# Side-chain chemistry at the interface between a minibinder and a Bacillota phosphohydrolase

The site on this Bacillota phosphohydrolase posed a problem of mixed chemistry. Its largely helical surface placed methionine, isoleucine and alanine side chains alongside charged and hydroxyl-bearing ones. Covering nonpolar groups is generally favorable, whereas polar groups pay a price for leaving water, and a binder has to balance the two within the space available. The binder examined here was a 67-residue minibinder with two helices. All structures and binding effects described below were computed rather than measured.

Target sequence: MDDVLLNRREPFNNSIYIYTMERLLHVVQELSATRDLTDVMDIVRHSVRDLTGSDGATFVLRENNFCYYAEEDAISPLWKGGRFPMESCISGWVMMNQKPAVIEDIFADSRIPIDVYKKTFVKSLAMVPIKTNDPIGAIGCYWSENHSATPEQIKVLQVLADTAAIAIDNSHYQSVIAIKARQLEEAMDGTMLAIANIVEHKDLYTSGHQRRVAMISMAVAEEMGWSPDRCETVFRAGIVHDIGKIGIPSELLSKPAKLTPFEFALVKTHPEAGYKILKDIPFFLPTAQIVLQHHERFNGSGYPYGLGRDKILPEAQVVGVADVFESMISHRPYRPALGMEAAMDELLMNRGILYNPDIVDAVVNLVKDKGYRVPE

Starting binder sequence: SLEEYRQFFRAMFRILLEIYRRARQEGRELLESGGDPDDPYRKEMRRRFRFLISLIAAEMRYAAQFM

The two are predicted to dock like this:
């Protein structure tokens, strides 16, 4: 208390000056670390009185042509929550004229709305703009006695205001970056889904096959405890796993009869075709490798290369199991769904033969223990 | 990075253009096969190709916004 009173009334001696500068440095460091307007205002309102020896402090924000008294710290209430026209208040004057105001006696200064001030403890004040060249607010300090703020007190107040301006700008910039990044990610996701829908139109599957494979793949990966990034990778691969079918004649994809060995060999080209489409796309090289391998089988009986268990990406094995599972539980153009029980029997009978045992076990846990059902 | 997103959408545009070209070629081949143009199957196939082409074109325009 006595140190605060001495600080507000006297030129700084060496001890008080050093203390004030050390306090100012700590406050500046604290403001530089903050990323939130509310925290900026809170730090400033709790610092001003100690640093200036004042009886009150306000943090004022510019709202169009109004001054919004957003925060305060004072011996008794001032104007927190109040909104005043800029032409009617000293904070507006400071912002419009882009310079500090120092008022030793509020009753002797025509810029002061006496009716507003006479109800308070305030006899004198100093106020500085936040962002002097393009004011976004003001910081004020107030005394219960006549006091002319010293050049040192104004410098301290202006350092706080300048530091606050930087912190506010950084918070805004980070918010804008986050919004733009989210918009780009949504557009990327939407484009992937659109391409999946286009491929499905060619294959005459009931709508949603690739989406359901993606969902099953993600659920299996989550059950296996994979990282969020790996789960997203298998989801993405599920969405586009059949993209290579764009090169296969629609007639073959729609054929009601059993494919000849030659016709099946043509359909078997879609993993390689999908890889070639995806391999050079940013963010998609891991996805391309998964798409290439999603028809490989654990025992080496798959295609296109006959890779065995140790050579097939775990992600491709997940998508491959999800593809088989979805295909068995969904209706096809020329036969009804085989059903959940048949799908589970296929996975269990071929566990460790065609399908990775850990992945089969994850599907079993999802279905039997957790009641998982494939979304429509 | 912003440049990686632009490269993504340029790649998507190229993929959509290839799909568009193949769909148009298949539609031409269906028409040139010499069947009755009033056949209900051929009418349905033309309608499906027209829809698919318009869908692809719309997605190309969307992707172009981000290139």
């Amino acid at each position: 208390m006595d140190d605060v009173l001495l600080n507000r009334r006297e030129p700084f001696n060496n001890s008080i000056y050093i203390y004030t500068m050390e306090r100012l440095l700590h406050v500046v460091q604290e403001l530089s670390a903050t990323r939130d307007l509310t925290d900026v205002m809170d730090i400033v309102r709790h610092s001003v009185r100690d640093l200036t020896g004042s009886d009150g402090a306000t943090f004022v924000l510019r709202e169009n042509n109004f001054c919004y008294y957003a925060e305060e710290d004072a011996i008794s209430p001032l104007w927190k929550g109040g909104r005043f026209p800029m032409e009617s208040c000293i904070s507006g004057w400071v912002m419009m004229n882009q310079k500090p105001a120092v008022i030793e006696d509020i009753f002797a200064d025509s810029r002061i709305p006496i009716d507003v001030y006479k109800k308070t403890f305030v006899k004198s004040l100093a106020m500085v703009p936040i962002k002097t060249n393009d004011p976004i607010g003001a910081i004020g300090c107030y005394w219960s006695e006549n006091h002319s703020a010293t050049p040192e007190q104004i410098k301290v107040l202006q350092v706080l205001a300048d530091t606050a301006a930087i912190a506010i700008d950084n918070s805004h910039y980070q918010s804008v970056i986050a919004i733009k990044a989210r918009q780009l990610e949504e557009a990327m996701d939407g484009t992937m889904l659109a391409i999946a829908n286009i491929v499905e139109h060619k294959d005459l599957y009931t709508s949603g096959h690739q989406r359901r494979v993606a969902m099953i793949s993600m659920a299996v990966a989550e059950e296996m405890g994979w990282s969020p990034d790996r789960c997203e990778t298998v989801f993405r691969a599920g969405i586009v796993h059949d993209i290579g079918k764009i090169g296969i004649p629609s007639e073959l994809l729609s054929k009601p009869a059993k494919l000849t060995p030659f016709e099946f060999a043509l359909v078997k080209t879609h993993p390689e075709a999908g890889y070639k489409i995806l391999k050079d796309i940013p963010f998609f090289l891991p996805t391309a490798q998964i798409v290439l391998q999603h028809h490989e089988r654990f025992n080496g009986s798959g295609y296109p290369y006959g890779l065995g268990r140790d050579k097939i990406l775990p992600e491709a094995q997940v998508v491959g199991v999800a593809d088989v599972f979805e295909s068995m539980i969904s209706h096809r153009p020329y036969r009804p769904a085989l059903g959940m029980e048949a799908a589970m029997d296929e996975l269990l009978m071929n566990r460790g033969i065609l399908y990775n045992p850990d992945i089969v076990d994850a599907v079993v846990n999802l279905v039997k223990d957790k009641g998982y059902r494939v979304p429509e | 990075s912003l440049e990686e997103y632009r490269q993504f959408f340029r790649a998507m545009f190229r993929i959509l253009l290839e799909i568009y070209r193949r769909a148009r070629q298949e539609g031409r081949e269906l028409l040139e096969s010499g069947g009755d143009p009033d056949d209900p199957y051929r009418k349905e196939m033309r309608r499906r190709f027209r829809f698919l082409i318009s869908l692809i074109a719309a997605e190309m325009r969307y992707a172009a916004q981000f290139m």

Each design was made from, and compared with, the best binder up to that point, called the reference. The starting binder was the first reference.

## 1. Isoleucine 19 to valine

As a variant of the reference, the design changing isoleucine 19 to valine was predicted to be about an equally effective binder. Ile19, on the binder's first helix, lay against target Ile198 and Ile246. Valine, also branched and nonpolar but one carbon shorter, retained only Ile246, which suggested that reaching Ile198 from here added little. The swap was not kept.

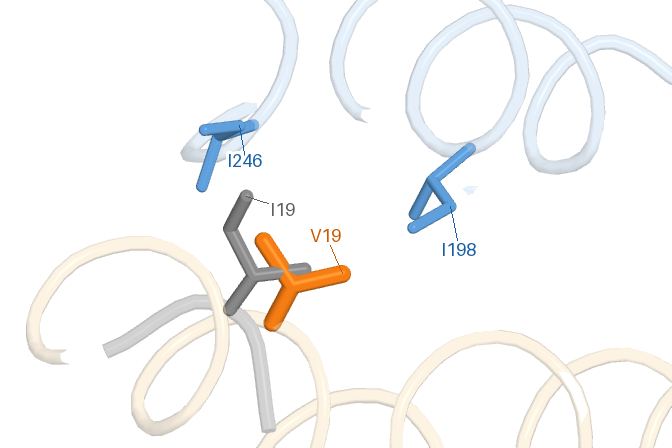
Isoleucine 19 to valine beside target Ile198 and Ile246, with the old side chain in gray, the new one in orange and target residues in blue. Only one of the repeated predictions is pictured each time, with dashes for its possible hydrogen bonds; the text goes by what most predictions agree on, which may be fewer bonds.

## 2. Glutamine 7 to tyrosine and tyrosine 62 to histidine

Changing glutamine 7 to tyrosine and tyrosine 62 to histidine lowered the predicted affinity. On the first helix, binder residue 7 rested against target Pro282 before and after the swap. On the second, Tyr62 had covered target Ala187, whereas His62 only grazed Ala187 and Thr191. The smaller, more polar ring may have covered that surface less well, but neither swap was tested alone. Both were set aside.

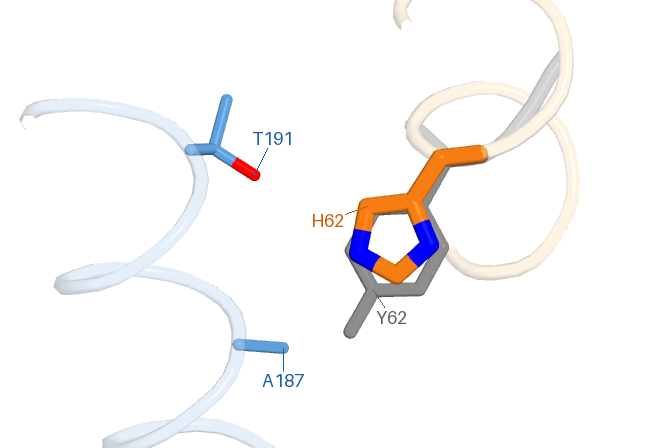
Tyrosine 62 to histidine, with target Ala187 and Thr191.

## 3. Leucine 52 to methionine and leucine 55 to alanine

Versus the reference, the design changing leucine 52 to methionine and leucine 55 to alanine was expected to be the stronger binder. Both positions lay on the second helix. Leu52 had scarcely reached target Ile198 and His201, while Met52 settled against both and against Lys202. Ala55 preserved the contact that Leu55 had made with target Ile198. Elsewhere, binder Met45 met target Ser250, and binder Ile19 parted from Ile198.

The flexible, unbranched methionine plausibly reached a surface that leucine could not, and alanine may have made room nearby, although their contributions could not be separated. This design became the reference.

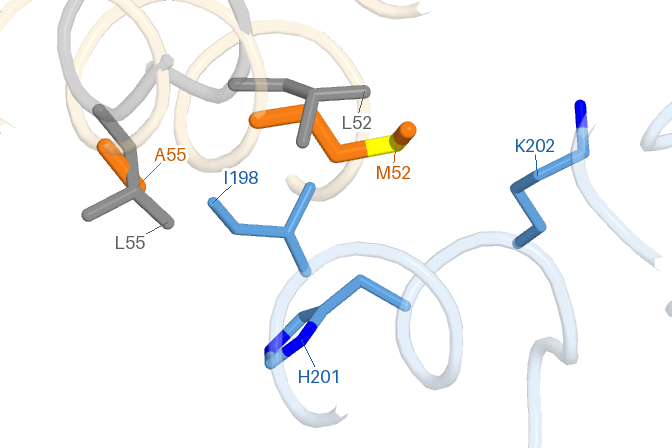
Leucine 52 to methionine and leucine 55 to alanine, with target Ile198, His201 and Lys202.

## 4. Glutamate 26 to tyrosine

In the design changing glutamate 26 to tyrosine, modelled binding was far weaker than in the reference. Glu26, on the first helix, had formed a salt bridge with target Lys202 and hydrogen bonds with the side chain and backbone of target Ser250. Tyr26 merely leaned against Ser250 and Glu251. Binder Met45 and Phe49 also lost contact with Ser250, and Met52 with target His201.

A carboxylate can pair with a positive charge while accepting several hydrogen bonds, which a neutral phenol cannot match. Losing that network probably accounted for much of the decline. Glu26 was retained.

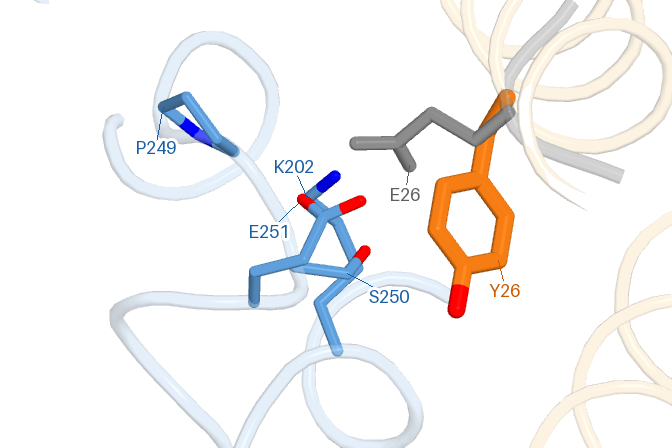
Glutamate 26 to tyrosine, with target Lys202, Pro249, Ser250 and Glu251.

## 5. Tyrosine 5 to lysine

The design changing tyrosine 5 to lysine was computed to be a weaker binder than the reference. Near the start of the first helix, Tyr5 had nestled against target Leu184, Glu185 and Phe283, with a hydrogen bond to Glu185. Lys5 touched Leu184, Met188 and Phe283 and formed a salt bridge with Glu185. Binder Ile15 and Arg22 gained contacts with target Ile281 and Ile246, respectively, while Met45 left target Ser250.

The new charge pair apparently did not compensate for removing a broad aromatic ring from mostly nonpolar surroundings. The reference stood.

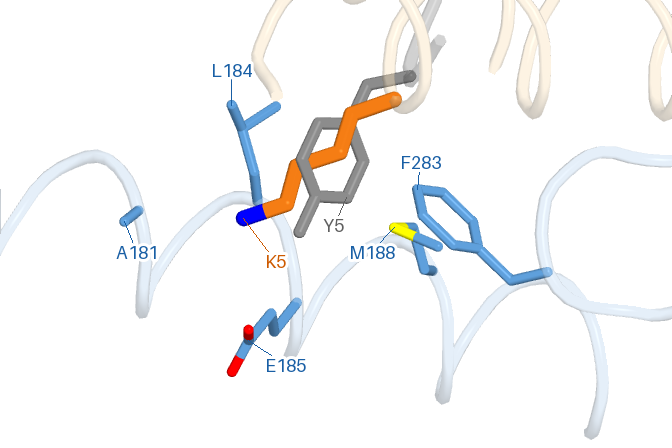
Tyrosine 5 to lysine, with target Leu184, Glu185, Met188 and Phe283.

## 6. Phenylalanine 9 to tyrosine

Changing phenylalanine 9 to tyrosine reduced the binder's expected affinity. Phe9, on the first helix, had sat against target Ala187 and Met188. Tyr9 instead hydrogen-bonded to their backbone and touched Thr191. Binder Ile15 and Arg22 again gained contacts, but Tyr5 lost its hydrogen bond to target Glu185, and Met45 and Phe49 separated from target Ser250.

Backbone groups in a helix usually have hydrogen-bond partners already, so the added hydroxyl may have earned too little to repay its removal from water. The swap was not carried forward.

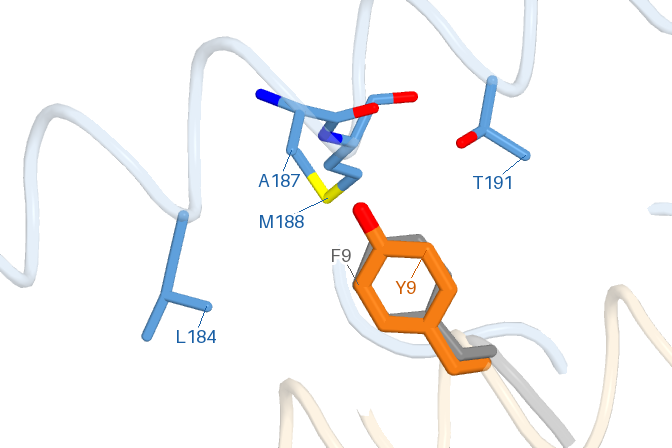
Phenylalanine 9 to tyrosine, with target Leu184, Ala187, Met188 and Thr191.

## 7. Arginine 22 to histidine

Compared with the reference, the design changing arginine 22 to histidine was predicted to bind about equally well. Arg22, on the first helix, only brushed target Ile246 and Gly247. His22 made fuller contact with Ile246, and binder Ile15 reached target Ile195, while Met45 lost target Ser250. These changes were presumably minor or offsetting, and the reference stayed in place.

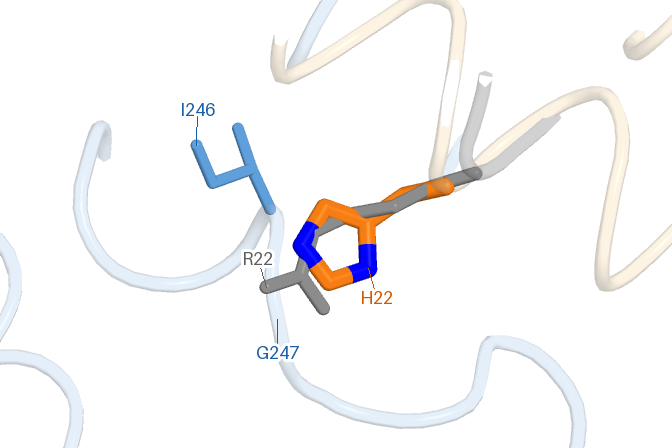
Arginine 22 to histidine, with target Ile246 and Gly247.

## 8. Arginine 22 to lysine

In the design changing arginine 22 to lysine, computed binding was about as strong as in the reference. Lysine kept the positive charge and the same glancing approach to target Ile246 and Gly247. Together with the histidine result, this implied that the interface did not depend on arginine's guanidinium group. Arg22 remained.

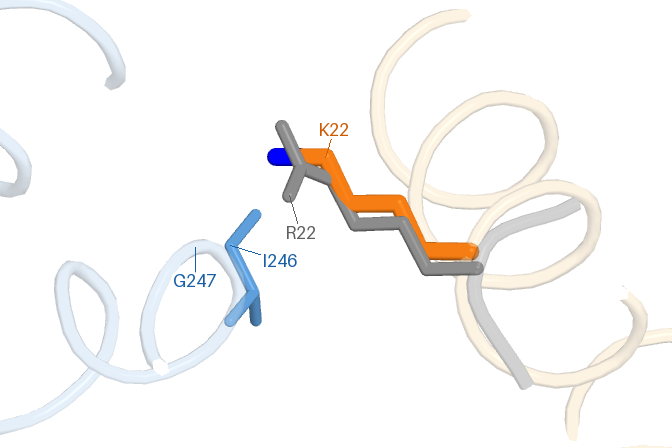
Arginine 22 to lysine, with target Ile246 and Gly247.

## 9. Arginine 48 to leucine and phenylalanine 66 to asparagine

As a variant of the reference, the design changing arginine 48 to leucine and phenylalanine 66 to asparagine was predicted to be a far weaker binder. On the second helix, Arg48 had hydrogen-bonded to the backbone of target Asp203 and lain along Leu204, while Phe66 had covered target Leu184 and Ala187.

The variant could not be placed reliably on the target, so its contacts were unknown. Leucine's side chain cannot donate a hydrogen bond, and asparagine offers little nonpolar surface, so either swap or both could have been responsible. Neither was kept.

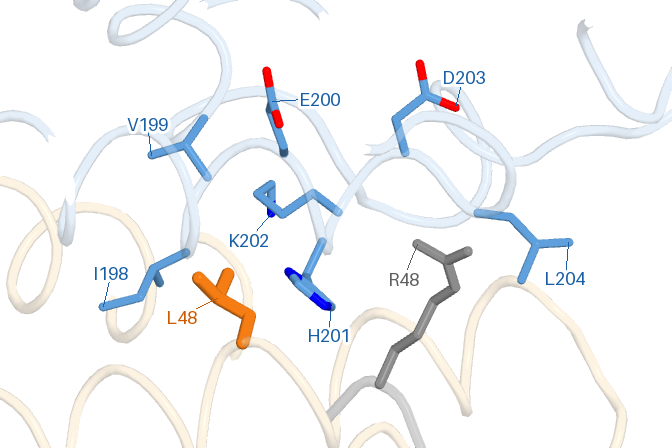
Arginine 48 to leucine, with the variant laid onto the earlier design's pose beside target residues Ile198 through Leu204.

## 10. Arginine 48 to tryptophan and glutamate 59 to glycine

Changing arginine 48 to tryptophan and glutamate 59 to glycine sharply lowered the modelled affinity. The swaps removed the arginine that had reached target Asp203 and the second-helix glutamate that had rested on target Ala194. No trustworthy bound arrangement emerged to show what replaced those contacts.

Tryptophan may have fitted poorly, and glycine tends to destabilize helices. Both designs lacking Arg48 fared badly, but each carried another swap, leaving the arginine's own importance unresolved. The reference was unchanged.

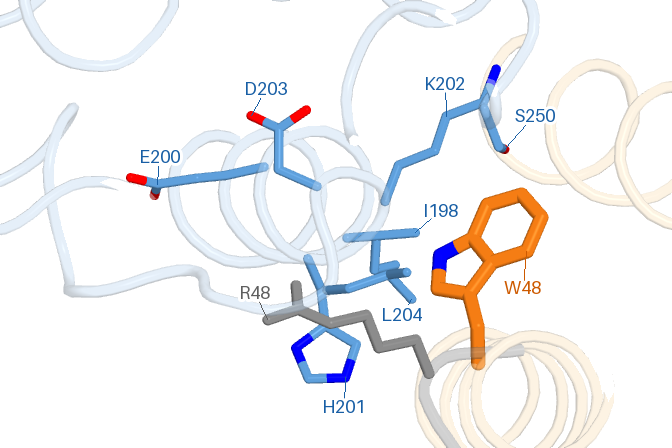
Arginine 48 to tryptophan, with target His201, Lys202, Asp203, Leu204 and Ser250.

## 11. Phenylalanine 8 to alanine

Against the reference, the design changing phenylalanine 8 to alanine was expected to be the stronger binder. Phe8, on the first helix, had contacted target Met188, Met192, Ile281 and Phe284, of which Ala8 kept only Met188. Binder Met12 exchanged target Ile281 for Met188, Ile15 gained target Ile195, and Tyr5 lost its hydrogen bond to target Glu185.

The contacts lost at position 8 did not explain the gain. One possibility was that removing the bulky ring let neighboring side chains seat better, and alanine also favors helix formation. This design became the reference.

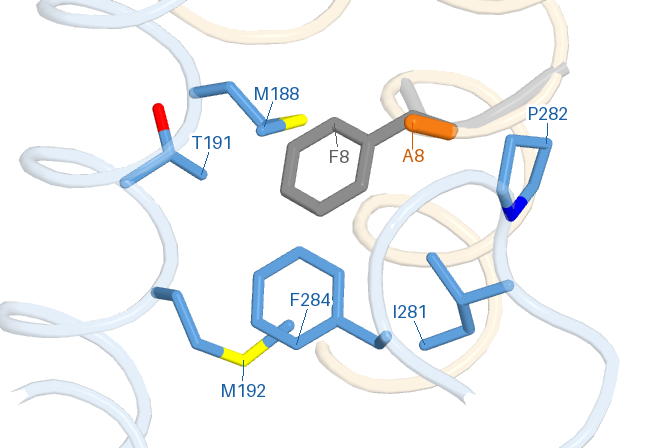
Phenylalanine 8 to alanine, with target Met188, Met192, Ile281 and Phe284.

## 12. Glutamate 4 to alanine

In the design changing glutamate 4 to alanine, predicted binding was about as strong as in the reference. Glu4, early in the first helix, had touched target Pro282 and Phe283 without forming a salt bridge to the target. Ala4 kept Phe283. Binder Ile19 gained target Val199, while Glu26 fitted less closely against target Ser250. The carboxylate at position 4 seemed dispensable, but the swap offered no clear advantage and was not adopted.

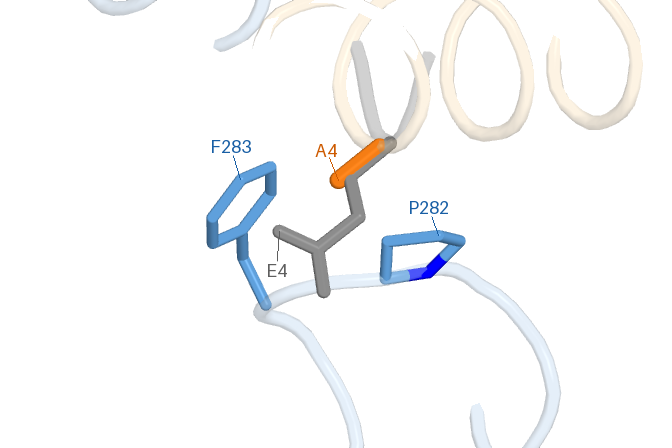
Glutamate 4 to alanine, with target Pro282 and Phe283.

## 13. Isoleucine 56 to serine

Changing isoleucine 56 to serine raised the computed affinity. Ile56, on the second helix, had pressed against target Ile198, which Ser56 only skimmed. Farther away, binder Tyr5 gained a contact with target Ala181. The local contacts offered no clear explanation, although a smaller side chain may have eased crowding around Ile198. The swap was carried forward.

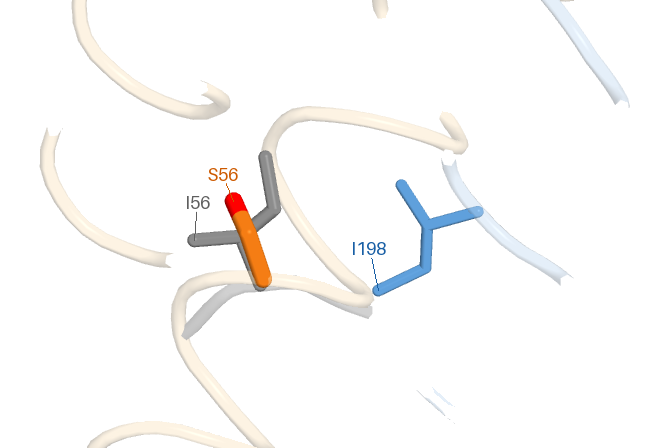
Isoleucine 56 to serine beside target Ile198, with the old binder laid onto the new pose.

## The complex and its chemical requirements

Design 13 was the best overall and was predicted to bind far more strongly than the starting binder. It combined phenylalanine 8 to alanine, leucine 52 to methionine, leucine 55 to alanine and isoleucine 56 to serine.

Final binder sequence: SLEEYRQAFRAMFRILLEIYRRARQEGRELLESGGDPDDPYRKEMRRRFRFMISASAAEMRYAAQFM

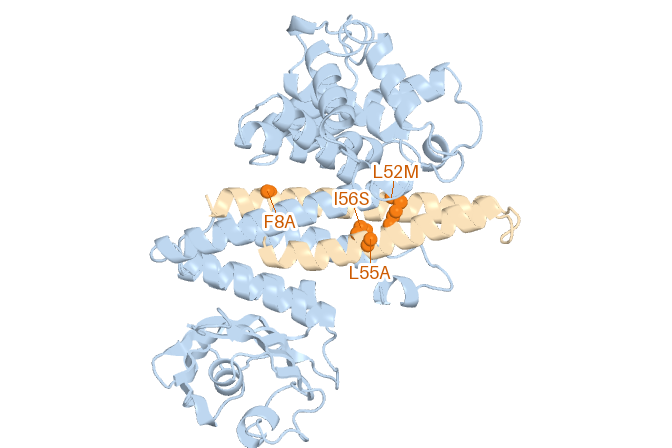
The whole final complex, with the target in pale blue, the binder in pale orange and side chains that differ from the start as orange spheres.

The final interface was modelled with confidence. Binder Phe9, Met12, Ile15 and Leu16 lined the target's largely nonpolar surface from Ala187 to Ile195, while binder Phe51, Met52 and Ala55 gathered around target Ile198. The interface also took in the target's amino-terminal region, where binder Arg21 paired with target Glu22, and binder Leu31, Phe49 and Ile53 met target Phe12. No swap directly tested those amino-terminal contacts.

For this target, the predictions favored tyrosine over lysine at binder position 5, phenylalanine over tyrosine at 9, and a glutamate at 26 to engage target Lys202 and Ser250. They also favored small side chains at 8 and 56, and a flexible methionine at 52 together with alanine at 55. Keeping Arg48, Glu59, Tyr62 and Phe66 appeared prudent, although that evidence came only from paired swaps. Positions 4, 19 and 22 tolerated the replacements tried. The predictions argued against breaking the Glu26 network, adding polar groups where aromatic rings covered nonpolar surface, and assuming that a larger hydrophobic side chain would always fit better.